Antibody Fv design against ribosomal protein bS16

The target is small ribosomal subunit protein bS16 from Eisenbacteria bacterium.

Target sequence: MATMIRMQRAGARNHPAYRIVVTHSRSPRDGRFIEKVGYYNPTQTPIMLQIDEERVEYWLSQGAKCSESVATLYKRQRAGKVAELTGRPKFKERKAAKKAAAKAGGGEE

Starting Fv, with heavy chain (HC) and light chain (LC) each numbered sequentially: VH: QVQLVQSGAEVKKPGSSVKVSCKASGYTNTGFIINWVRQAPGQGLEWMGRVLLYKGGTDYAEKFKKRVTITADKSTSTAYMELSSLRSEDTAVYYCARLITLRDRGAYWGQGTLVTVSS VL: EIVLTQSPDFQSVTPKEKVTITCSANSAINYVYWYQQKPDQSPKLWVHGTSNLASGVPSRFSGSGSGTDFTLTINSLEAEDAATYYCHHKLFGLQTFGGGTKVEIK

Co-folded model of the target and the binder:
């Protein structure tokens, strides 16, 4: 019936991370979902925001509604205005030192 | 199989406009986003902007946003790129493209449309 | 605003030798993509997610890098590898291409 695109909490206590999921509008926030269409982790530097724009556009074409938070994130991703460079200075500096060992570009792609 | 077929080459005078079409086929059960990228002779690729066919909306590169209009016709699965106030430096091949997505569903490019701006 | 700077603009390389192409971003990014383009052809996706070869790409190609610095390598240049290579970034909704690196056979 009615479908929504909304955030679902994932990740540990005090370590917020979110799936962006398509659900029935009456489903519990953290319950079953129809499809995962993205991921948001505001604690990373740069901030991790990955929204599958083609899948979101598909579901919107089918009448789905975005929650206010998803609509905001989606608009920011489309405009290239994700706060990727606003991470805490100390974390950013430590991240730079650590990055030499880390593999870039591993995730969804 | 996704295909992008563009309209044919055009010769234009400075100060005029050009409108290039891009017809998409082979899309089912997916959202359709069409990008426009141009390439001047001997030069690199420049992203101009894109259109999202279903909910509408466009995203433009800052360099082009005052002269480019990107539109789409959902009933024909066709995107259009119109560039106005043409100058000789707008001579280029204009591509429509489905660029790589988050899930790597492939990248598909149209065959390109040569637009020549000369007096 | 992310700007990608490729280096070198042009290389003429003896067959079977190694080619190294770099792509530098003006601030940290998570991924780049690489495209190959031959004269009079549309670009082809060559590497995605920094290091994953697209279907049909020979294993002599490899991609690597993180942060601001990314590399495409051809370990032993073949004649059919003569082309222009572009890096591309799309992580934040905007699309940006590097200026390209033309590789030709000496």
């Amino acid at each position: 019936m009615a479908t929504m695109i909304r955030m679902q909490r994932a990740g540990a206590r005090n370590h917020p991370a979110y799936r962006i999921v398509v659900t029935h509008s009456r489903s519990p926030r953290d319950g079953r979902f129809i499809e995962k269409v993205g991921y948001y982790n505001p604690t990373q530097t740069p901030i991790m925001l990955q929204i599958d724009e083609e899948r979101v556009e598909y579901w919107l074409s089918q009448g789905a509604k975005c929650s206010e938070s998803v609509a905001t994130l989606y608009k920011r991703q489309r405009a290239g205005k994700v706060a990727e460079l606003t991470g805490r200075p100390k974390f950013k500096e430590r991240k730079a030192a650590k990055k030499a060992a880390a593999k870039a570009g591993g995730g969804e792609e | 199989q996704v295909q992008l077929v563009q309209s044919g080459a055009e010769v234009k005078k400075p100060g005029s406009s050009v409108k290039v079409s891009c017809k998409a086929s082979g899309y089912t059960n997916t959202g359709f986003i069409i990008n426009w990228v141009r390439q001047a002779p001997g030069q690199g690729l420049e992203w101009m902007g894109r259109v999202l066919l279903y909910k509408g909306g466009t995203d433009y590169a800052e360099k082009f946003k005052k002269r480019v209009t990107i539109t789409a016709d959902k009933s024909t699965s066709t995107a259009y790129m119109e560039l106005s106030s043409l100058r000789s430096e707008d001579t280029a091949v204009y591509y429509c493209a489905r660029l790589i997505t988050l899930r790597d569903r492939g990248a598909y490019w149209g065959q390109g449309t040569l637009v020549t701006v000369s007096s | 605003e992310i700007v990608l700077t490729q280096s070198p603009d042009f290389q003429s390389v003896t067959p079977k030798e190694k080619v190294t192409i770099t792509c530098s971003a003006n601030s940290a990014i998570n991924y780049v993509y690489w495209y190959q383009q031959k004269p009079d052809q549309s670009p082809k996706l060559w590497v995605h997610g920094t290091s994953n070869l697209a279907s049909g790409v020979p294993s002599r190609f490899s991609g690597s890098g993180s942060g601001t610095d990314f590399t495409l390598t051809i370990n032993s240049l073949e004649a059919e590898d003569a082309a222009t290579y572009y890096c591309h970034h799309k992580l934040f909704g905007l699309q940006t291409f590097g200026g390209g690196t033309k590789v030709e056979i000496k």

All structures and binding effects here come from computational prediction rather than measurement.

The first trial is HC I33H, and predicted affinity decreases sharply. In the starting design, the initial baseline, I33 in CDR-H1 rests against target helix residues E53 and E54. Histidine yields no reliable model of the complex, so it is only an inference that its polar ring fits poorly there.

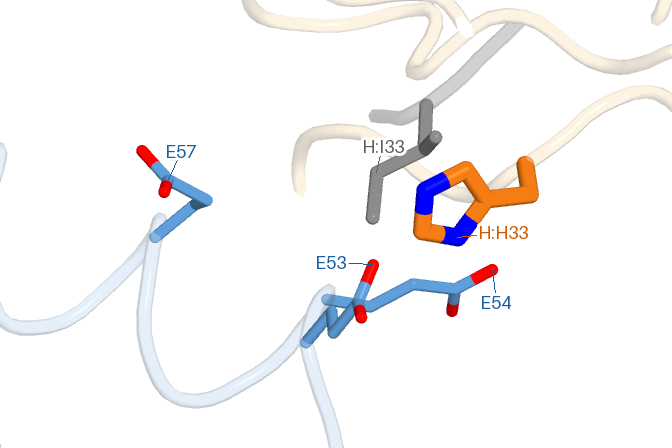
HC I33H near target E53, E54 and E57, with the old side chain gray, the new one orange and target residues blue. These views use one predicted model apiece and draw its polar contacts as dashes; the text goes by what most predictions agree on, which may be fewer bonds.

LC S51D leaves predicted affinity essentially unchanged. Neither serine nor aspartate holds a lasting target contact from this CDR-L2 position, and the baseline keeps serine.

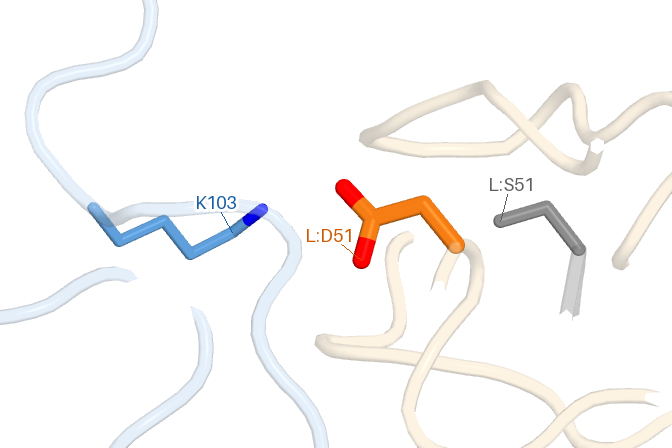
LC S51D with target K103.

HC L102M is computed to be about neutral. The CDR-H3 leucine lies against target Q50, I51, D52 and E109, while methionine retains only D52. The other contacts appear to add little, and the swap is not kept.

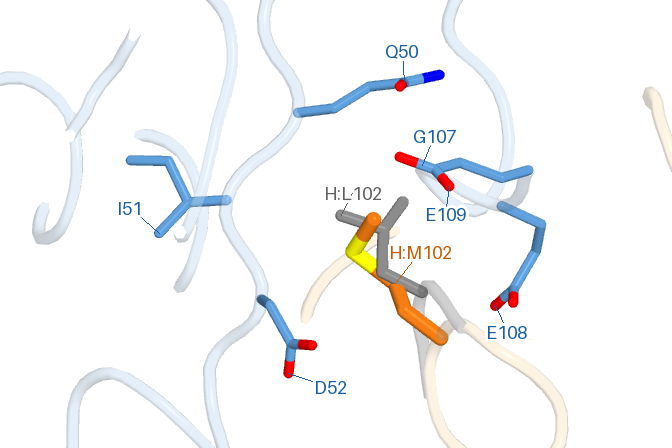
HC L102M near target Q50, I51, D52 and E109.

With LC L91G, predicted affinity increases. The CDR-L3 leucine only grazes target L49 and Q50, and glycine has no steady contact. Nearby, LC A28 gains contact with target P46 and LC N30 with target M48, so removing the side chain may let CDR-L1 settle closer. The swap enters the baseline.

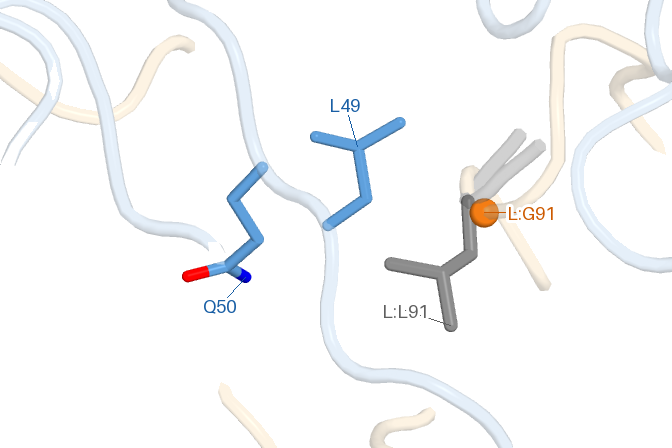
LC L91G beside target L49 and Q50.

HC R50H is computed to be strongly unfavorable. R50 in CDR-H2 forms a salt bridge with target E53, whereas the shorter, mostly neutral histidine hardly reaches it. That bridge seems worth much more than any repulsion between R50 and nearby target R78, and arginine stays.

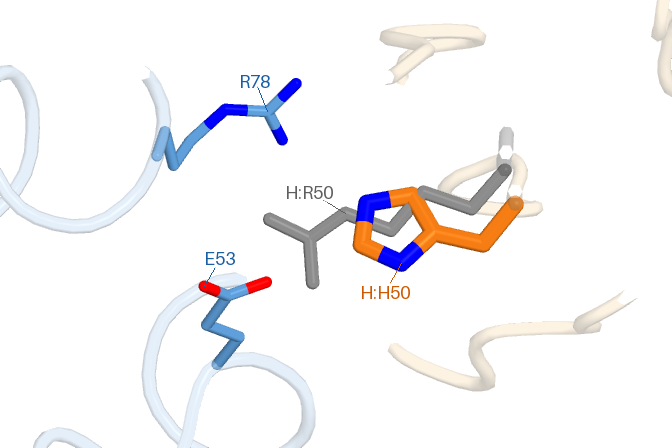
HC R50H with target E53 and R78.

Predicted affinity increases with HC G31D, which joins the baseline. The CDR-H1 glycine only skims target E54, E57 and Y58. Aspartate sits against E54 and E57 and makes a backbone-to-backbone hydrogen bond with E54, while HC T30 gains a hydrogen bond to target R55. An acid is an unlikely partner for glutamates, so the benefit probably comes from how the loop is seated.

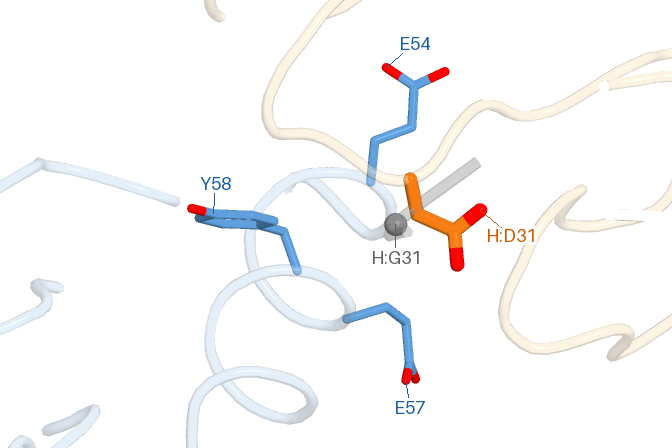
HC G31D beside target E54, E57 and Y58.

HC R103A decreases predicted affinity and is dropped. In this baseline, the CDR-H3 arginine forms salt bridges with target D52 and E54 and lies along target R55. Alanine keeps none of this, suggesting that reaching the acids outweighs the like charge of R55.

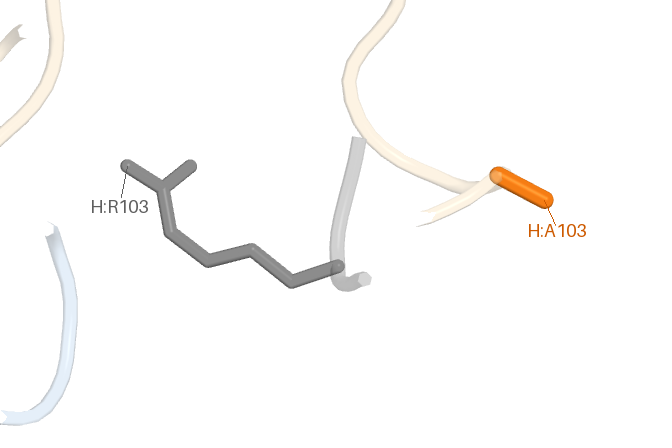
HC R103A with the old binder overlaid on the new pose and no target residue close enough to draw.

For HC K55L, the computed effect is highly unfavorable. The CDR-H2 lysine leans on target E57 and forms a salt bridge with it. Leucine cannot pair with that charge, a plausible cause, but its complex is too uncertain to interpret. Lysine remains.

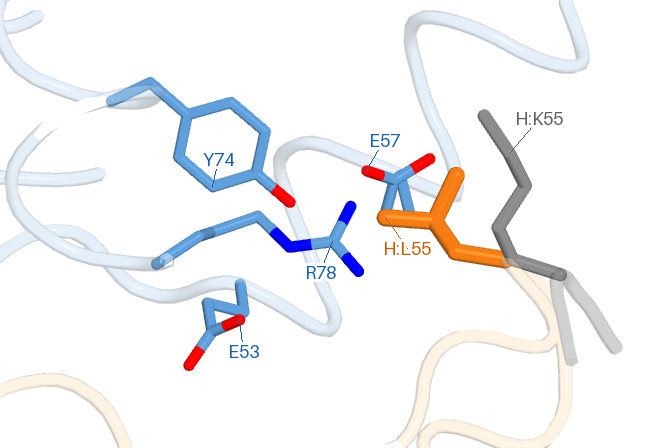
HC K55L overlaid on the earlier pose, near target E53, E57, Y74 and R78.

HC D31L is computed to be unfavorable. Leucine loses the backbone bond to target E54 and the contact with E57, and HC N29 and T30 lose their hydrogen bonds to target R55. Aspartate, which is retained, seems to position this loop better than either glycine or a larger hydrophobic residue.

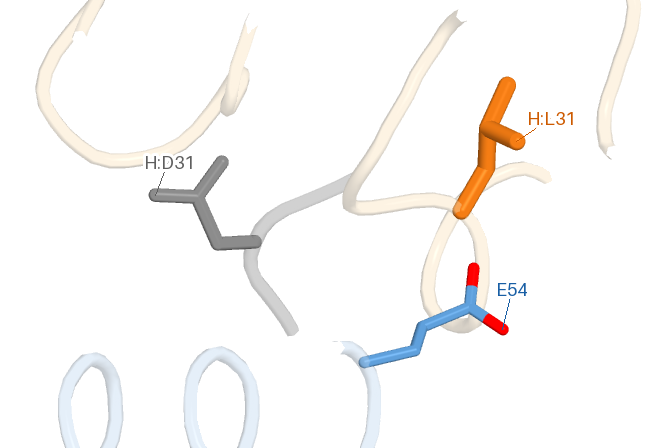
HC D31L near target E54, with the old binder overlaid on the new pose.

HC L52F increases predicted affinity. The CDR-H2 leucine makes only glancing contact with target E57, while phenylalanine nestles against target E53, E57 and R78. The broad ring probably fills the space between these long side chains, whose carbon stems offer nonpolar surface. F52 becomes part of the baseline.

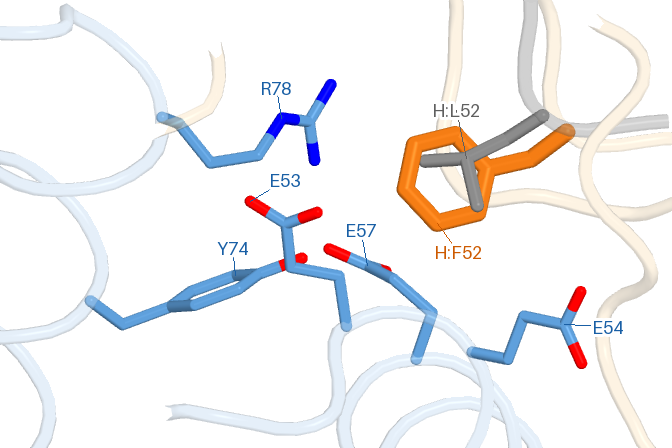
HC L52F among target E53, E54, E57, Y74 and R78.

Predicted affinity holds about level with LC Y31S. The CDR-L1 tyrosine covers target M48 and Q50 and hydrogen bonds to Q50. Serine gives up those contacts, so they appear dispensable, though the baseline keeps tyrosine.

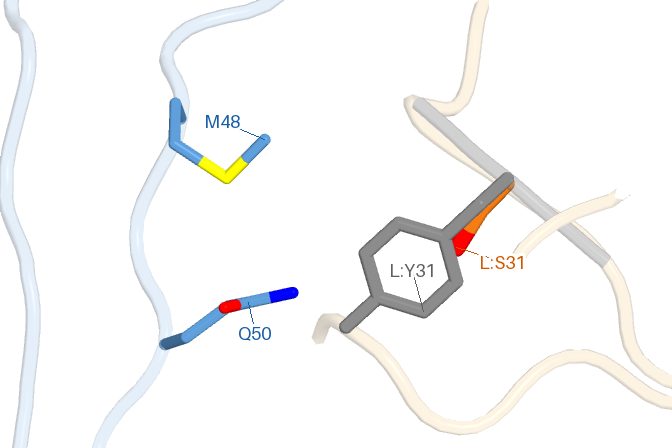
LC Y31S beside target M48 and Q50.

Under HC R103K, predicted affinity decreases. The arginine now forms its salt bridge with target E35. Lysine still touches target E35 and R55 and hydrogen bonds to the backbone of target K36, but the bridge is lost. With both alanine and lysine computed to be weaker, arginine's reach and forked head likely matter beyond charge alone, and it stays.

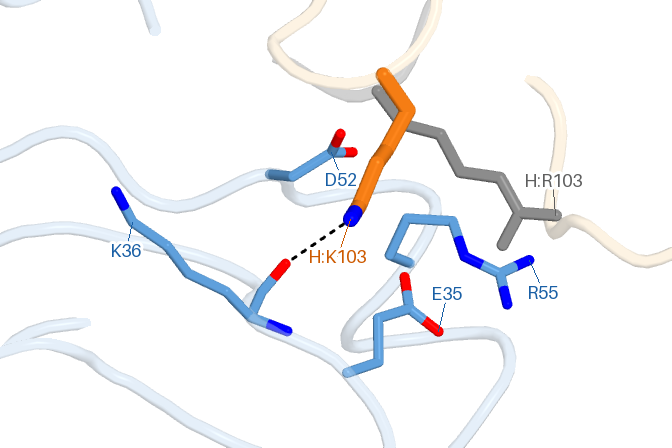
HC R103K near target E35, K36, D52 and R55, with the old binder overlaid on the new pose.

LC A28F makes no appreciable difference to predicted affinity. The CDR-L1 alanine already touches target P46, and phenylalanine adds target A97 while LC Y31 loses target M48. The extra bulk is tolerated but not carried forward.

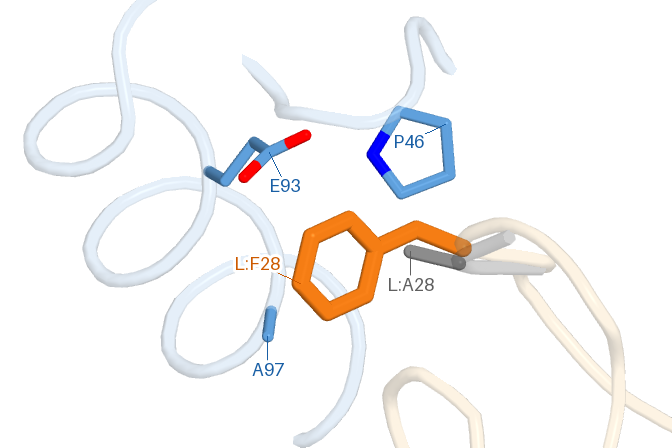
LC A28F near target P46, E93 and A97, with the old binder overlaid on the new pose.

HC F52N brings a large decrease in predicted affinity. Phenylalanine spans target E53, E57 and R78, whereas asparagine gives no dependable binding pose. Together with the leucine result, this suggests the site needs a large nonpolar surface despite its charged surroundings. F52 is retained.

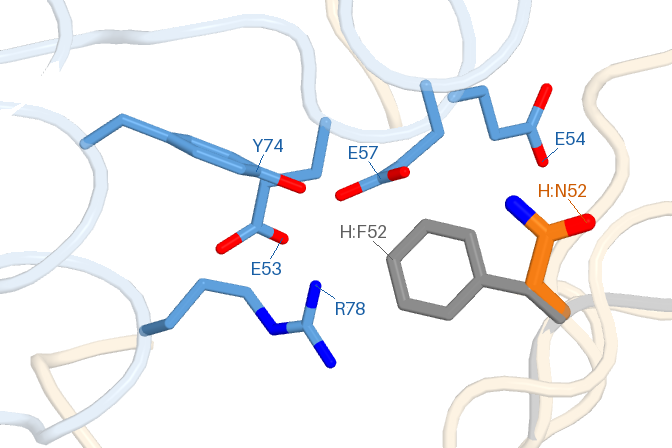
HC F52N overlaid on the earlier pose, among target E53, E54, E57, Y74 and R78.

The computed effect of HC T101V is unfavorable. The CDR-H3 threonine just brushes target D52 and E54, and valine only E54, which explains little. HC R103 also loses its backbone hydrogen bond to D52, so the hydroxyl may help shape the loop. The baseline keeps threonine.

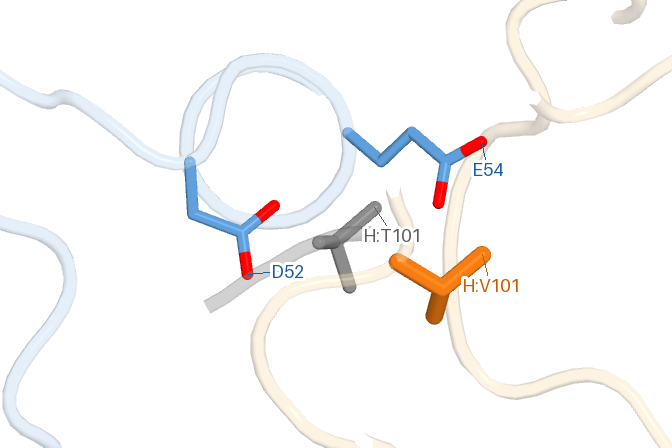
HC T101V beside target D52 and E54.

With HC G56L, predicted affinity decreases steeply, and the swap is discarded. The CDR-H2 glycine hydrogen bonds through its backbone to target R78, while leucine makes no stable contact. The loop may need a backbone shape that glycine adopts more easily.

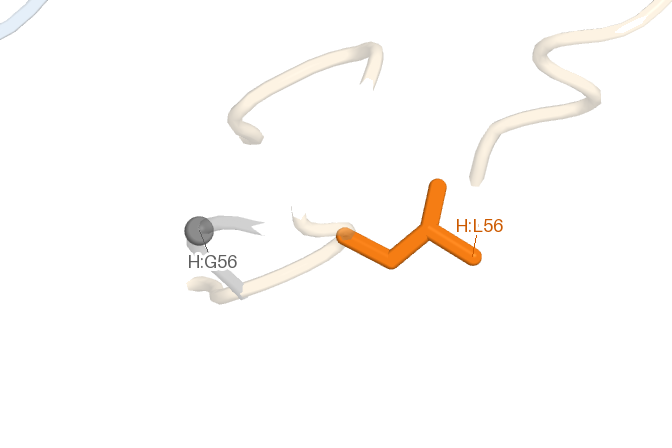
HC G56L with the old binder overlaid on the new pose and no target residue within drawing range.

LC I29L has little computed effect and is not adopted. Both isomers only graze target P46 from CDR-L1, so the change in branching has little to act on.

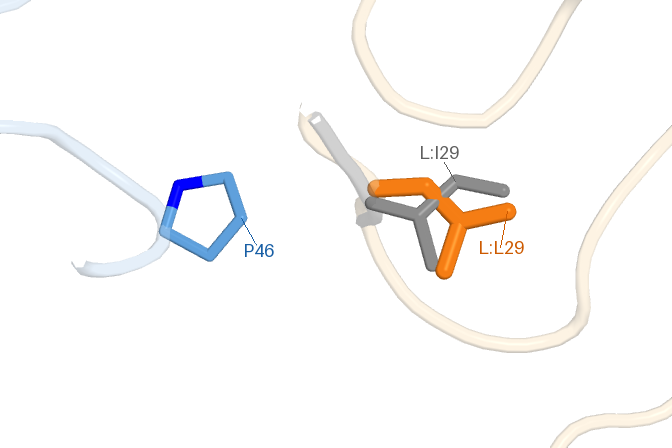
LC I29L near target P46, with the old binder overlaid on the new pose.

LC Y31R leaves predicted affinity about where it was. Arginine still lies against target Q50 but lacks tyrosine's hydrogen bond and its contact with target M48. As with serine, the loss seems to cost little, and tyrosine stays.

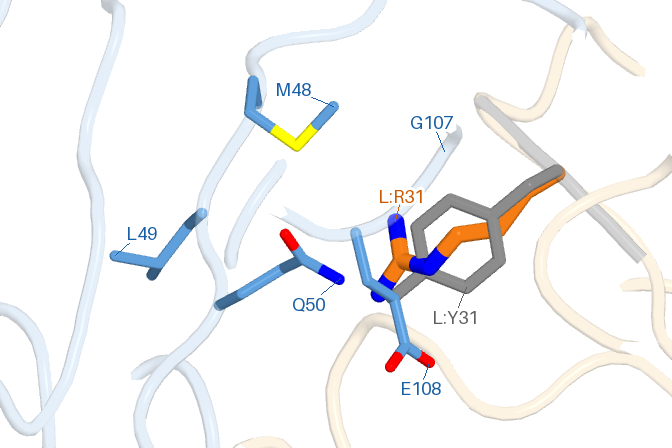
LC Y31R near target M48, L49 and Q50, with the old binder overlaid on the new pose.

The best design overall is LC L91G + HC G31D + HC L52F. Its interface is modelled with confidence, and its predicted affinity is far above that of the starting Fv.

Final sequences: VH: QVQLVQSGAEVKKPGSSVKVSCKASGYTNTDFIINWVRQAPGQGLEWMGRVFLYKGGTDYAEKFKKRVTITADKSTSTAYMELSSLRSEDTAVYYCARLITLRDRGAYWGQGTLVTVSS VL: EIVLTQSPDFQSVTPKEKVTITCSANSAINYVYWYQQKPDQSPKLWVHGTSNLASGVPSRFSGSGSGTDFTLTINSLEAEDAATYYCHHKGFGLQTFGGGTKVEIK

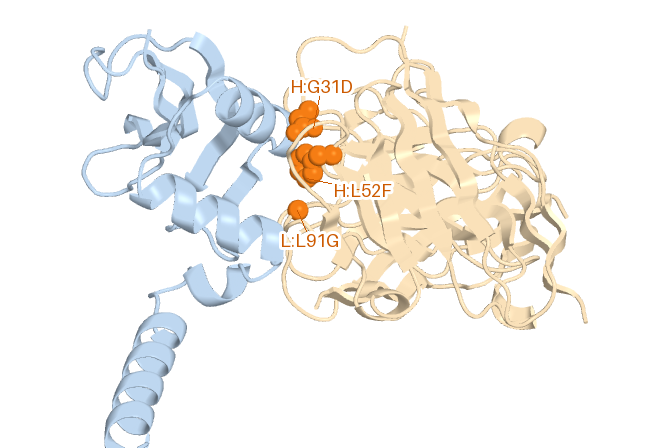
The final complex, with the target pale blue, the Fv pale orange and the swapped side chains as orange spheres.

The predictions favor a binder that grips the target's acidic helix face at E53, E54 and E57, along with neighboring R78, mainly through the HC. They favor arginine at HC 50 for target E53, an aromatic ring at HC 52, lysine at HC 55 and glycine at HC 56 for the backbone bond to target R78. In CDR-H1, isoleucine at HC 33 and aspartate at HC 31 suit the approach to target E54. CDR-H3 does best with threonine at HC 101 and arginine at HC 103, within reach of the target's acids. The final model also has salt bridges from HC D59 to target R78 and HC R98 to target E54, though no swap tests them.

On the LC, the predictions favor glycine over leucine at 91 and are indifferent to the swaps tried at 28, 29, 31 and 51. The changes to avoid are all on the HC: replacing the basic residues at 50, 55 and 103, putting histidine at 33 or a small polar residue at 52, and introducing hydrophobic side chains at 31, 56 or 101.